# Design review: a minibinder against a YegP family protein from Gemmatimonas sp.

Target sequence: MPGGFDFTIHDNGTFAFSLKSEEGASLLRSETYESKAAAENGIASVQKNSPLDERYELKESSDGRFFFNLKAGNHQVIGTSSLYKTAEDRAVAIELTKACGSAEVVKA

Starting design: NENFRQIRLLMRILRAYFRLFVSYFRYFRETLRELRETGSEDDRREARRIFRAMMRILARMMQLMAEIRRRIRALQ

Computed backbone of the complex, before any changes:
Amino acid sequence: MPGGFDFTIHDNGTFAFSLKSEEGASLLRSETYESKAAAENGIASVQKNSPLDERYELKESSDGRFFFNLKAGNHQVIGTSSLYKTAEDRAVAIELTKACGSAEVVKA
Amino acid sequence: NENFRQIRLLMRILRAYFRLFVSYFRYFRETLRELRETGSEDDRREARRIFRAMMRILARMMQLMAEIRRRIRALQ
Repeated sequence: MPGGFDFTIHDNGTFAFSLKSEEGASLLRSETYESKAAAENGIASVQKNSPLDERYELKESSDGRFFFNLKAGNHQVIGTSSLYKTAEDRAVAIELTKACGSAEVVKA
Repeated sequence: NENFRQIRLLMRILRAYFRLFVSYFRYFRETLRELRETGSEDDRREARRIFRAMMRILARMMQLMAEIRRRIRALQ
């Protein structure tokens, strides 16, 4: 399976998802949701927003690494990326997020 | 040179898209094989979904190639 969304069901009954590249690298991690339906709505929000450049918030960690948040139109963070060593690595990851996150649902 | 850095970054992104396209193409072939064996609606839907994803990836690759070409021409 090339790239897609994975669900996680936590021991406490909460839900999360991640968006993975074709190589299995984590591109985005969601917040925790109280229901599967809420997590599915979060996936739909990623699909809607991931093509839009203005929804990406570029950030740097305190140790100088690079990451990004994907935001919905209401400015809510709907996913946070892994940490990258360079801004170029982050730029590649953003493009992969657009490619993987804007595709039609793979398994959800 | 900043132009060369940007062209190099775009080339790196294009290469990532090419690898993604190859991955989808391999999966598409597998999906077609499954569809041939089962004839199921689920397999047909999956094959169509993967094909559409491949076309979107291809379209983005074409956009990246055009942008790279545009930046190369701006050096002239």

All structures here were computed, and the binding outcomes are predictions drawn from those models rather than measurements.

## Trial 1: Leu20Met

Leu20, on the binder's first helix, rested against the target's Glu22 and Cys100. The Leu20Met variant was predicted to bind about as tightly as the starting design, which remained the current lead. Methionine lay against target Leu96 and Ala99 instead, apparently trading one set of contacts for another of similar value.

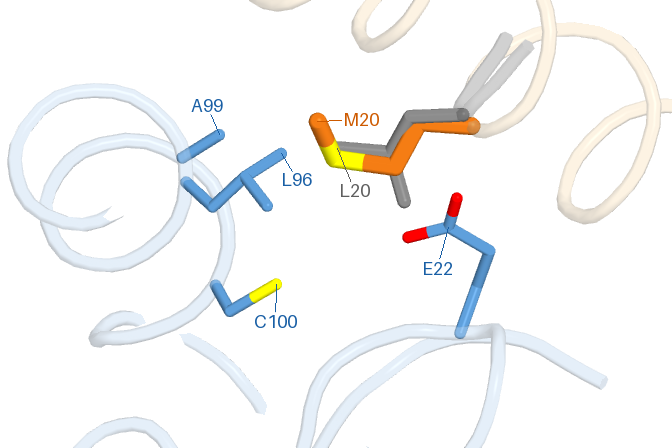
Leu20Met near target Glu22, Leu96, Ala99 and Cys100, with the old side chain gray, the new one orange and target residues blue. Throughout, dashed lines are the polar contacts of just the one model drawn; only those that persist from model to model count as bonds in the text.

## Trial 2: Leu9Met

Binder Leu9, early in the first helix, sat against Glu88 and Ala91 on a target helix. With Leu9Met, the design was predicted to bind far more weakly, and the edit was dropped. No reliable binding arrangement emerged. Flexible, unbranched methionine may have fitted this spot less well than leucine.

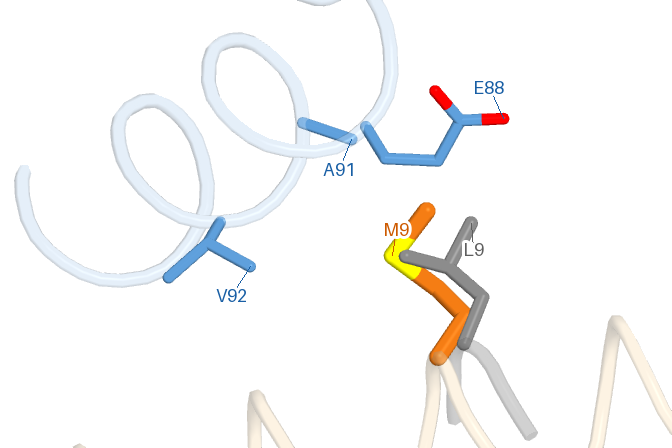
Leu9Met beside target Glu88, Ala91 and Val92.

## Trial 3: Arg12Ala + Ala53Leu

Binder Arg12 formed a salt bridge with target Asp89 and leaned on Val92, while Ala53, on the binder's second helix, grazed target Ala103. The pair was predicted to bind more weakly and was not kept. Its placement on the target was uncertain. Uncovering Val92 or crowding Ala103 could each have hurt, but the effects could not be separated.

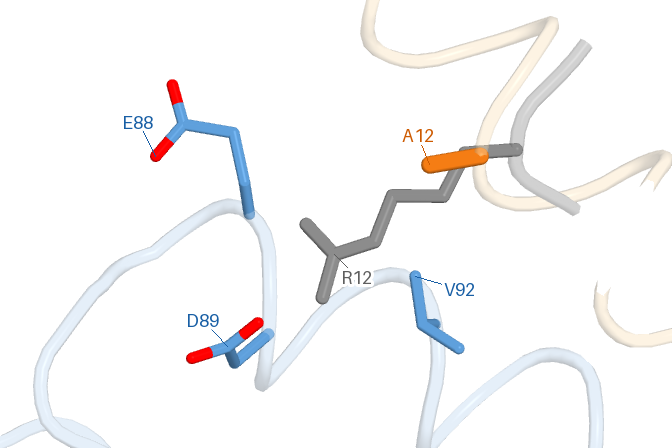
Arg12Ala with target Glu88, Asp89 and Val92.

## Trial 4: Tyr17Phe

Tyr17, on the binder's first helix, hydrogen-bonded to the side chain and backbone of target Glu95 and lay against Glu95 and Ala99. Predicted binding was weaker with Tyr17Phe, so the current lead stayed. Phenylalanine kept the packing but lacked the hydrogen bonds. A bulky ring in this place probably needed its hydroxyl to offset the cost of covering a charged glutamate.

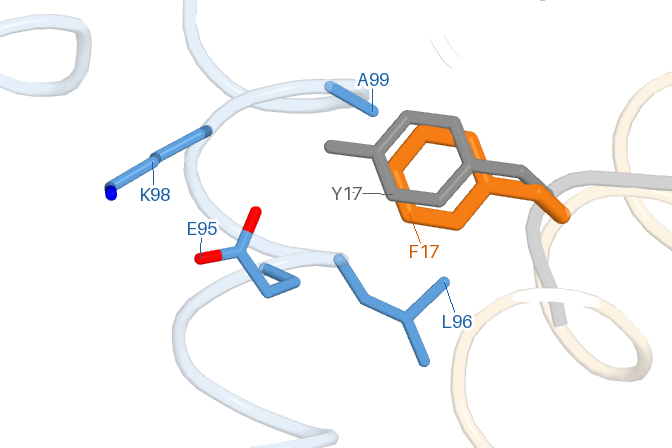
Tyr17Phe near target Glu95, Leu96, Lys98 and Ala99.

## Trial 5: Ile57Val

Ile57, on the binder's second helix, had no consistent contact with the target. The Ile57Val design was predicted to bind more tightly and became the current lead. Valine made no lasting contact either, but binder Arg19 now rested against target Glu23. The effect was probably indirect, perhaps a small shift in how the binder's helices sat together.

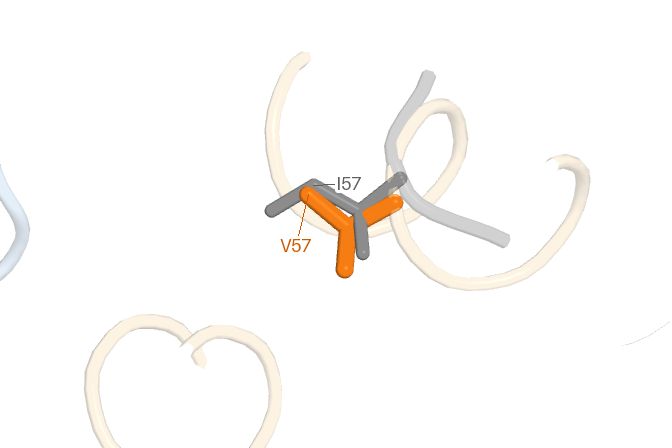
Ile57Val, with no target residue near enough to be drawn.

## Trial 6: Ala16Trp + Ser23His

On the binder's first helix, Ala16 touched target Leu96, while Ser23 hydrogen-bonded to the backbone of target Met1 and sat against Pro2 and Glu22. Together the edits were predicted to bind far more weakly, and both were discarded. The complex could not be modeled with confidence. Each edit put a ring where a small side chain had met the target, so crowding at either site was plausible.

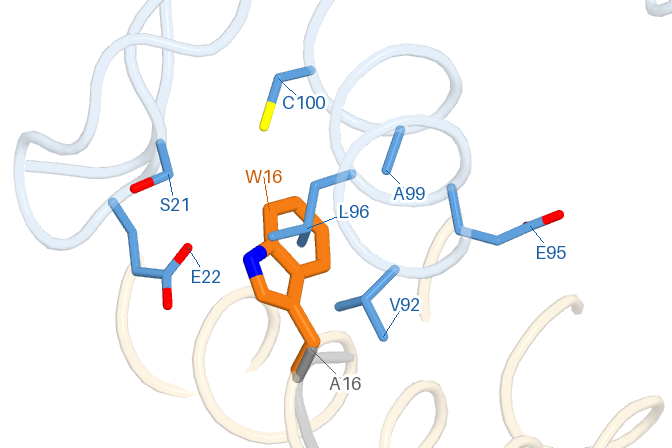
Ala16Trp, laid onto the earlier design's pose, near target Glu22, Val92, Glu95, Leu96 and Cys100.

## Trial 7: Leu20Val

Binder Leu20 still lay against target Glu22 and Cys100. Leu20Val was predicted to bind more tightly and was carried forward as the current lead. Valine only brushed target Glu22, Leu96 and Ala99, and binder Ser23 lost its hydrogen bond to target Met1. These contacts did not account for the gain, though a shorter side chain may have fitted more easily than leucine or methionine.

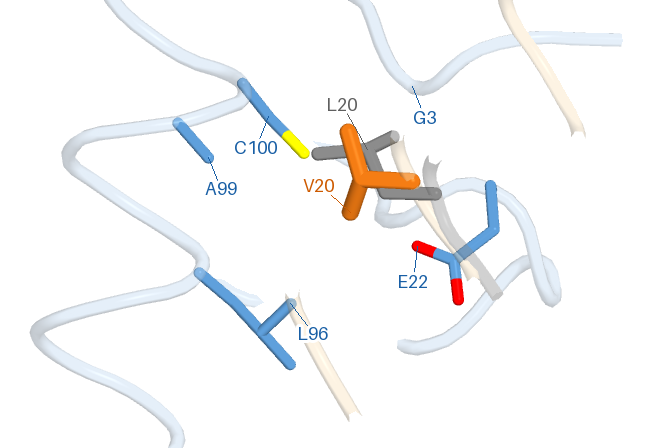
Leu20Val among target Glu22, Leu96, Ala99 and Cys100.

## Trial 8: Tyr24Phe

Tyr24, on the binder's first helix, rested on Pro2 near the target's amino terminus. Tyr24Phe was predicted to bind more weakly than the current lead and was set aside. Phenylalanine kept Pro2 and also reached target Ala103, so the contacts offered no explanation for the loss.

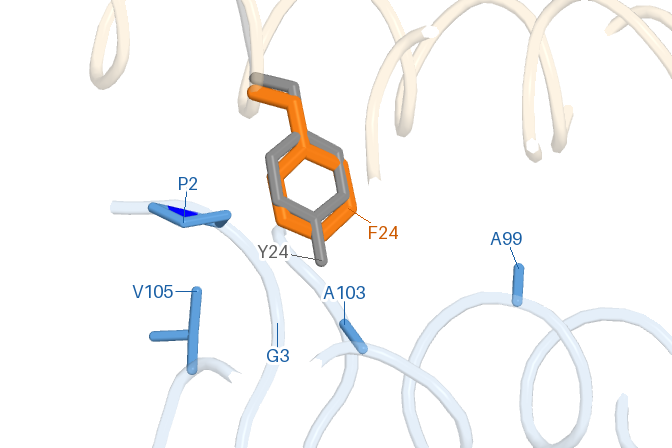
Tyr24Phe near target Pro2, Gly3, Ala103 and Val105.

## Trial 9: Asp42Glu

Asp42, on the binder's second helix, did not regularly touch the target. Predicted binding was essentially unchanged by Asp42Glu, and the current lead was retained. Glutamate also stayed clear of the target, and a swap that preserved charge away from the interface probably had little to alter.

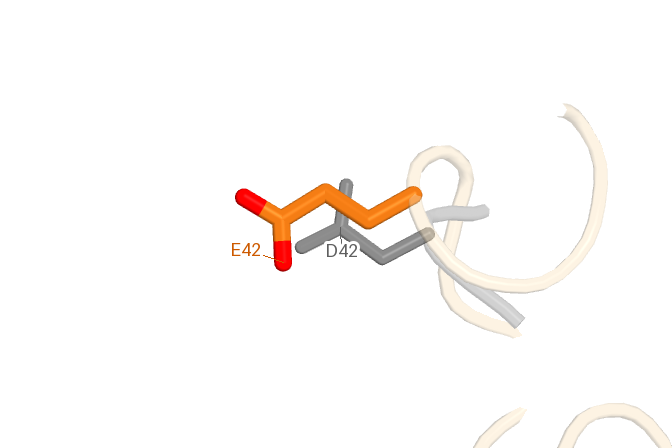
Asp42Glu, with no target residue within drawing range.

## Trial 10: Ile13Lys + Arg56Thr

Binder Ile13, on the first helix, lay against target Val92 and Glu95, and Arg56, on the second, skimmed target Ser102. This combination was predicted to bind far more weakly and went no further. It found no dependable position on the target. Placing a charge against nonpolar Val92 may have been costly, but shortening binder residue 56 could also have contributed.

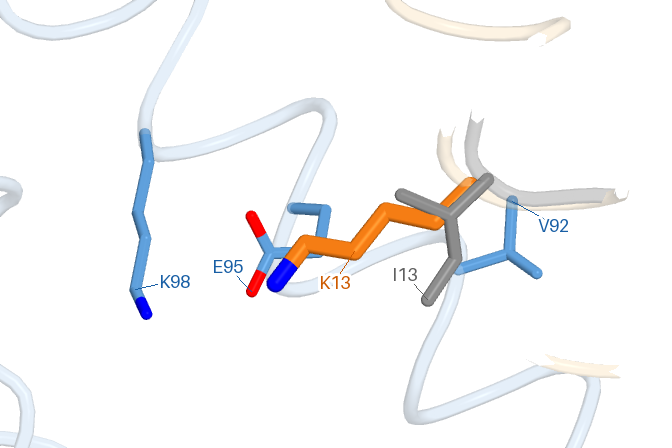
Ile13Lys, laid onto the earlier design's pose, with target Val92, Glu95 and Lys98.

## Trial 11: Ser23Thr + Tyr24Phe

Binder Ser23 touched target Pro2 and Glu22, and its neighbor Tyr24 also met Pro2. The double edit was predicted to bind far more weakly, leaving the current lead in place. The model gave no trustworthy complex. Since Tyr24Phe alone had cost less, threonine probably added to the loss, perhaps because its extra methyl group crowded the target's loops.

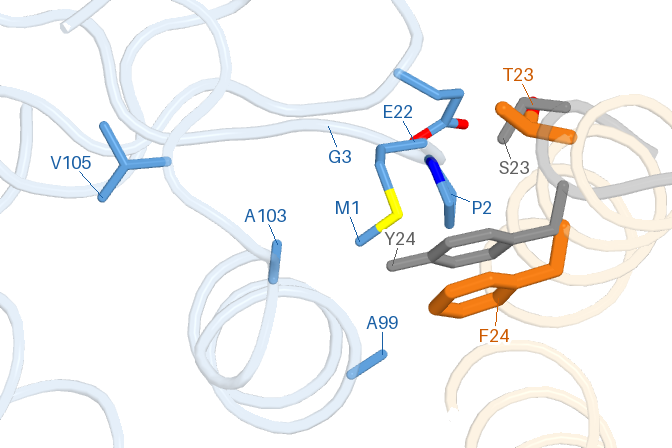
Ser23Thr + Tyr24Phe near target Met1, Pro2, Glu22 and Ala103.

## Trial 12: Tyr17Leu + Tyr24Phe

Binder Tyr17 was still hydrogen-bonded to target Glu95 and in contact with Ala99, while Tyr24 rested on target Pro2. The resulting design was predicted to bind far more tightly, and it became the current lead with both edits.

Leu17 only grazed target Glu95 and Ala99, and Phe24 met Pro2 and Ala103. Binder Val20, Ala53 and Val57 gained contacts with target Cys100, Ala103 and Ala99, respectively, while binder Ala16 left target Leu96. Removing the ring at position 17, which Tyr17Phe had retained, may have let both helices settle against the target, outweighing the lost hydrogen bonds. Tyr24Phe alone had been unfavorable, so the gain depended on Tyr17Leu, but whether leucine needed Phe24 was untested.

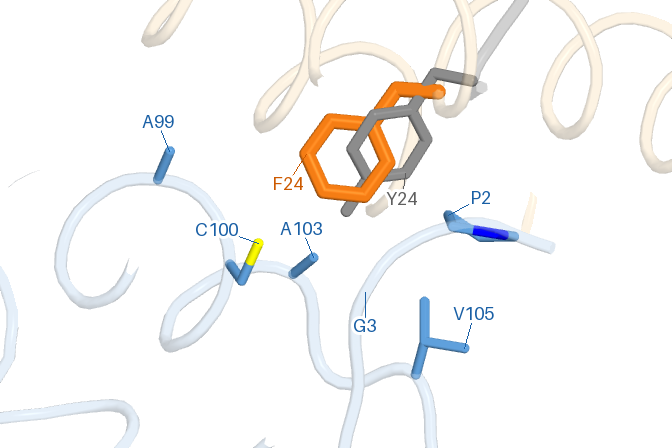
Tyr24Phe with target Pro2, Ala99, Cys100, Ala103 and Val105.

## Trial 13: Leu9Tyr + Arg56Tyr

Binder Leu9 sat against target Glu88 and Ala91, and Arg56 now hydrogen-bonded to the side chain and backbone of target Ser102. With both tyrosines, predicted binding was far weaker, and neither was kept. Tyr9 retained leucine's partners, whereas Tyr56 lay against target Lys98 and Ala99 instead of Ser102. The lost hydrogen bonds were a plausible cause, though position 9 had already proved sensitive to methionine.

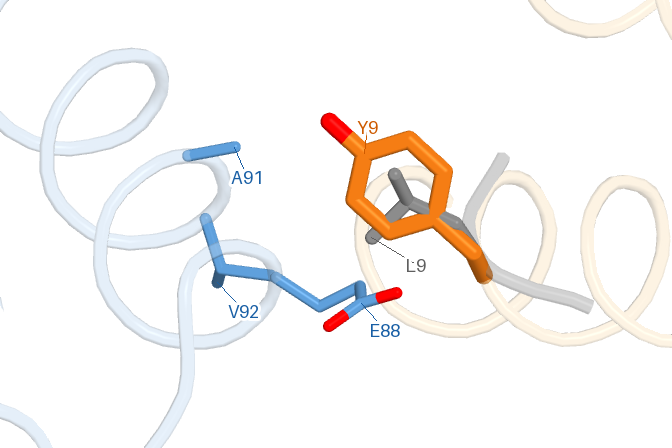
Leu9Tyr beside target Glu88, Ala91 and Val92.

## Trial 14: Val20Leu + Ala53Ile

Binder Val20 touched target Cys100, and Ala53 touched target Ala103. The variant was predicted to bind far more weakly and was rejected. Leu20 kept Cys100, Ile53 moved to target Ser102, and binder Ile50 reached target Met1. However, binder Arg19 lost its salt bridge to target Glu22 and its packing against Glu23, and binder Val57 left target Ala99. Added bulk at either or both positions probably shifted the binder out of its close fit.

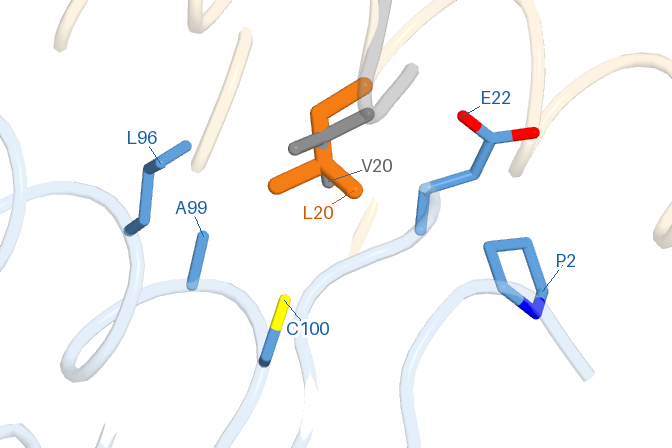
Val20Leu near target Glu22, Leu96, Ala99 and Cys100.

## Trial 15: Arg5His

Arg5, near the start of the binder's first helix, formed a salt bridge with target Glu88. Arg5His was predicted to bind about as tightly as the current lead and was not adopted. Histidine hydrogen-bonded to Glu88 and rested against it, which apparently made up for the salt bridge.

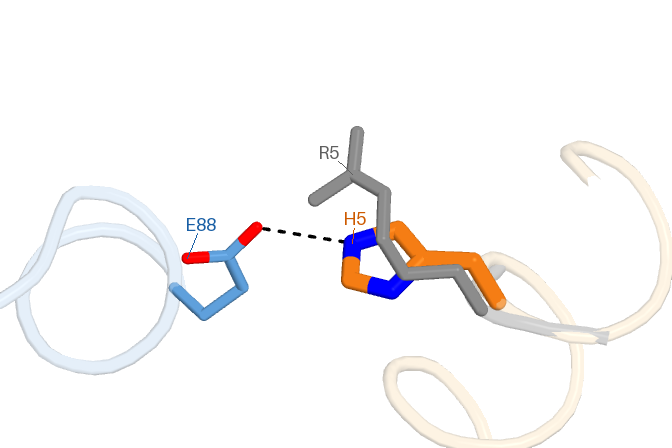
Arg5His with target Glu88.

## Trial 16: Arg49Lys

Arg49, on the binder's second helix, lay along target Glu104, forming a salt bridge and a hydrogen bond to its backbone. Arg49Lys made little difference to predicted binding, so arginine stayed. Lysine kept the packing and backbone bond without the salt bridge, and binder Ser23 slipped off target Pro2. The retained contacts may have mattered more than the ion pair.

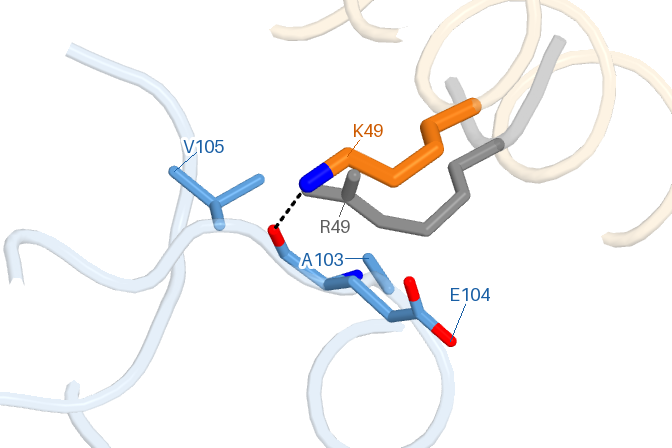
Arg49Lys beside target Ala103, Glu104 and Val105.

## Trial 17: Val20Lys

In the current lead, binder Val20 rested on target Cys100. Val20Lys was predicted to bind far more weakly and was dropped. Lysine kept Cys100 and formed a salt bridge with target Glu104, while binder Ala16 regained target Leu96 and binder Ser23 swapped packing for a hydrogen bond with target Glu22. But binder Arg19 lost its salt bridge to Glu22 and its packing against Glu23, and binder Arg60 came close to the like-charged target Lys98. A long, charged side chain probably disturbed the fit by more than its salt bridge repaid.

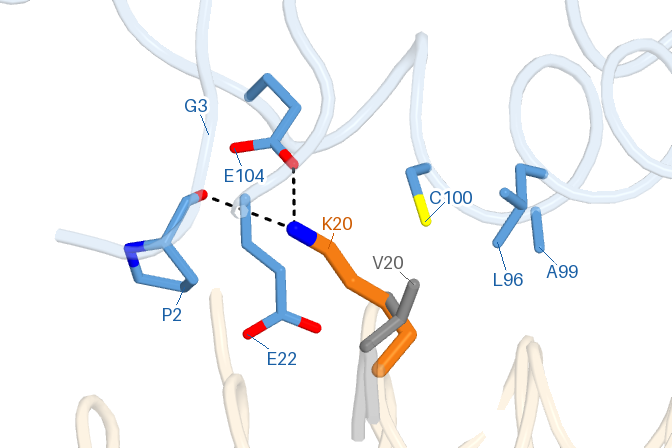
Val20Lys among target Glu22, Leu96, Cys100 and Glu104.

## Trial 18: Arg12Met

Binder Arg12 paired with target Asp89 and covered Val92. With Arg12Met, the design was predicted to bind about as tightly as before, and the current lead stood. Methionine lay against target Glu88 and Val92, and binder Ala16 regained target Leu96, while binder Val20, Ala53 and Val57 lost their target contacts. The salt bridge appeared dispensable when a long side chain still covered Val92.

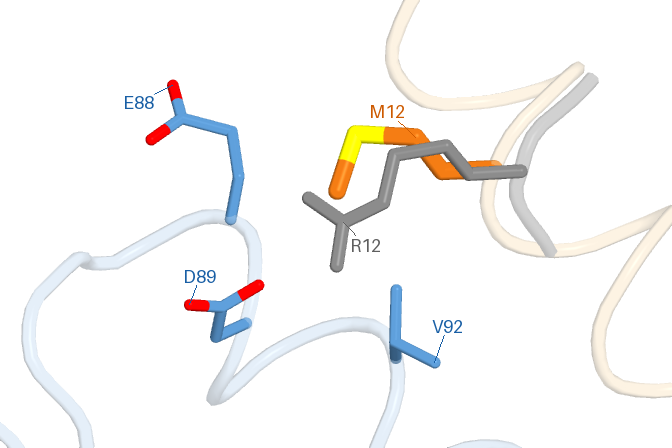
Arg12Met near target Glu88, Asp89 and Val92.

## The final design

The best design overall came from trial 12 and carried Tyr17Leu + Leu20Val + Tyr24Phe + Ile57Val. It was predicted to bind far more tightly than the starting design, with a confidently modeled interface.

Final sequence: NENFRQIRLLMRILRALFRVFVSFFRYFRETLRELRETGSEDDRREARRIFRAMMRVLARMMQLMAEIRRRIRALQ

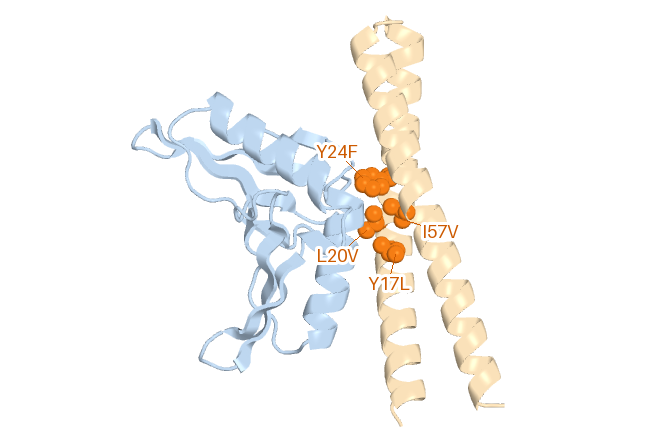
The whole final complex, with the target pale blue, the binder pale orange and the side chains that differ from the start as orange spheres.

## What this target wants from a binder

Along the target helix from Glu88 to Cys100, the predictions favored compact nonpolar side chains on the binder: Leu9 against Glu88 and Ala91, Ile13 against Val92, Val20 against Cys100 and Val57 against Ala99. They favored leucine over tyrosine at binder position 17 when paired with Phe24. At the target's loops, binder Phe24 and Tyr27 covered Pro2, with small Ser23 beside Glu22 and Ala53 against Ala103.

Binder arginines supplied the polar contacts: Arg19 with target Glu22 and Glu23, Arg56 with Ser102 and Arg60 with Glu95. The binder's other salt bridges were replaceable one at a time, by histidine at position 5, methionine at 12 or lysine at 49.

The predictions disfavored methionine at binder position 9, phenylalanine at 17, lysine at 20 and Phe24 alongside Tyr17. Enlarging positions 16, 23 or 53, charging 13 and replacing Arg56 also looked risky, though these were tested only in pairs. Overall, the models favored a close fit with modest side chains over added bulk or an extra salt bridge.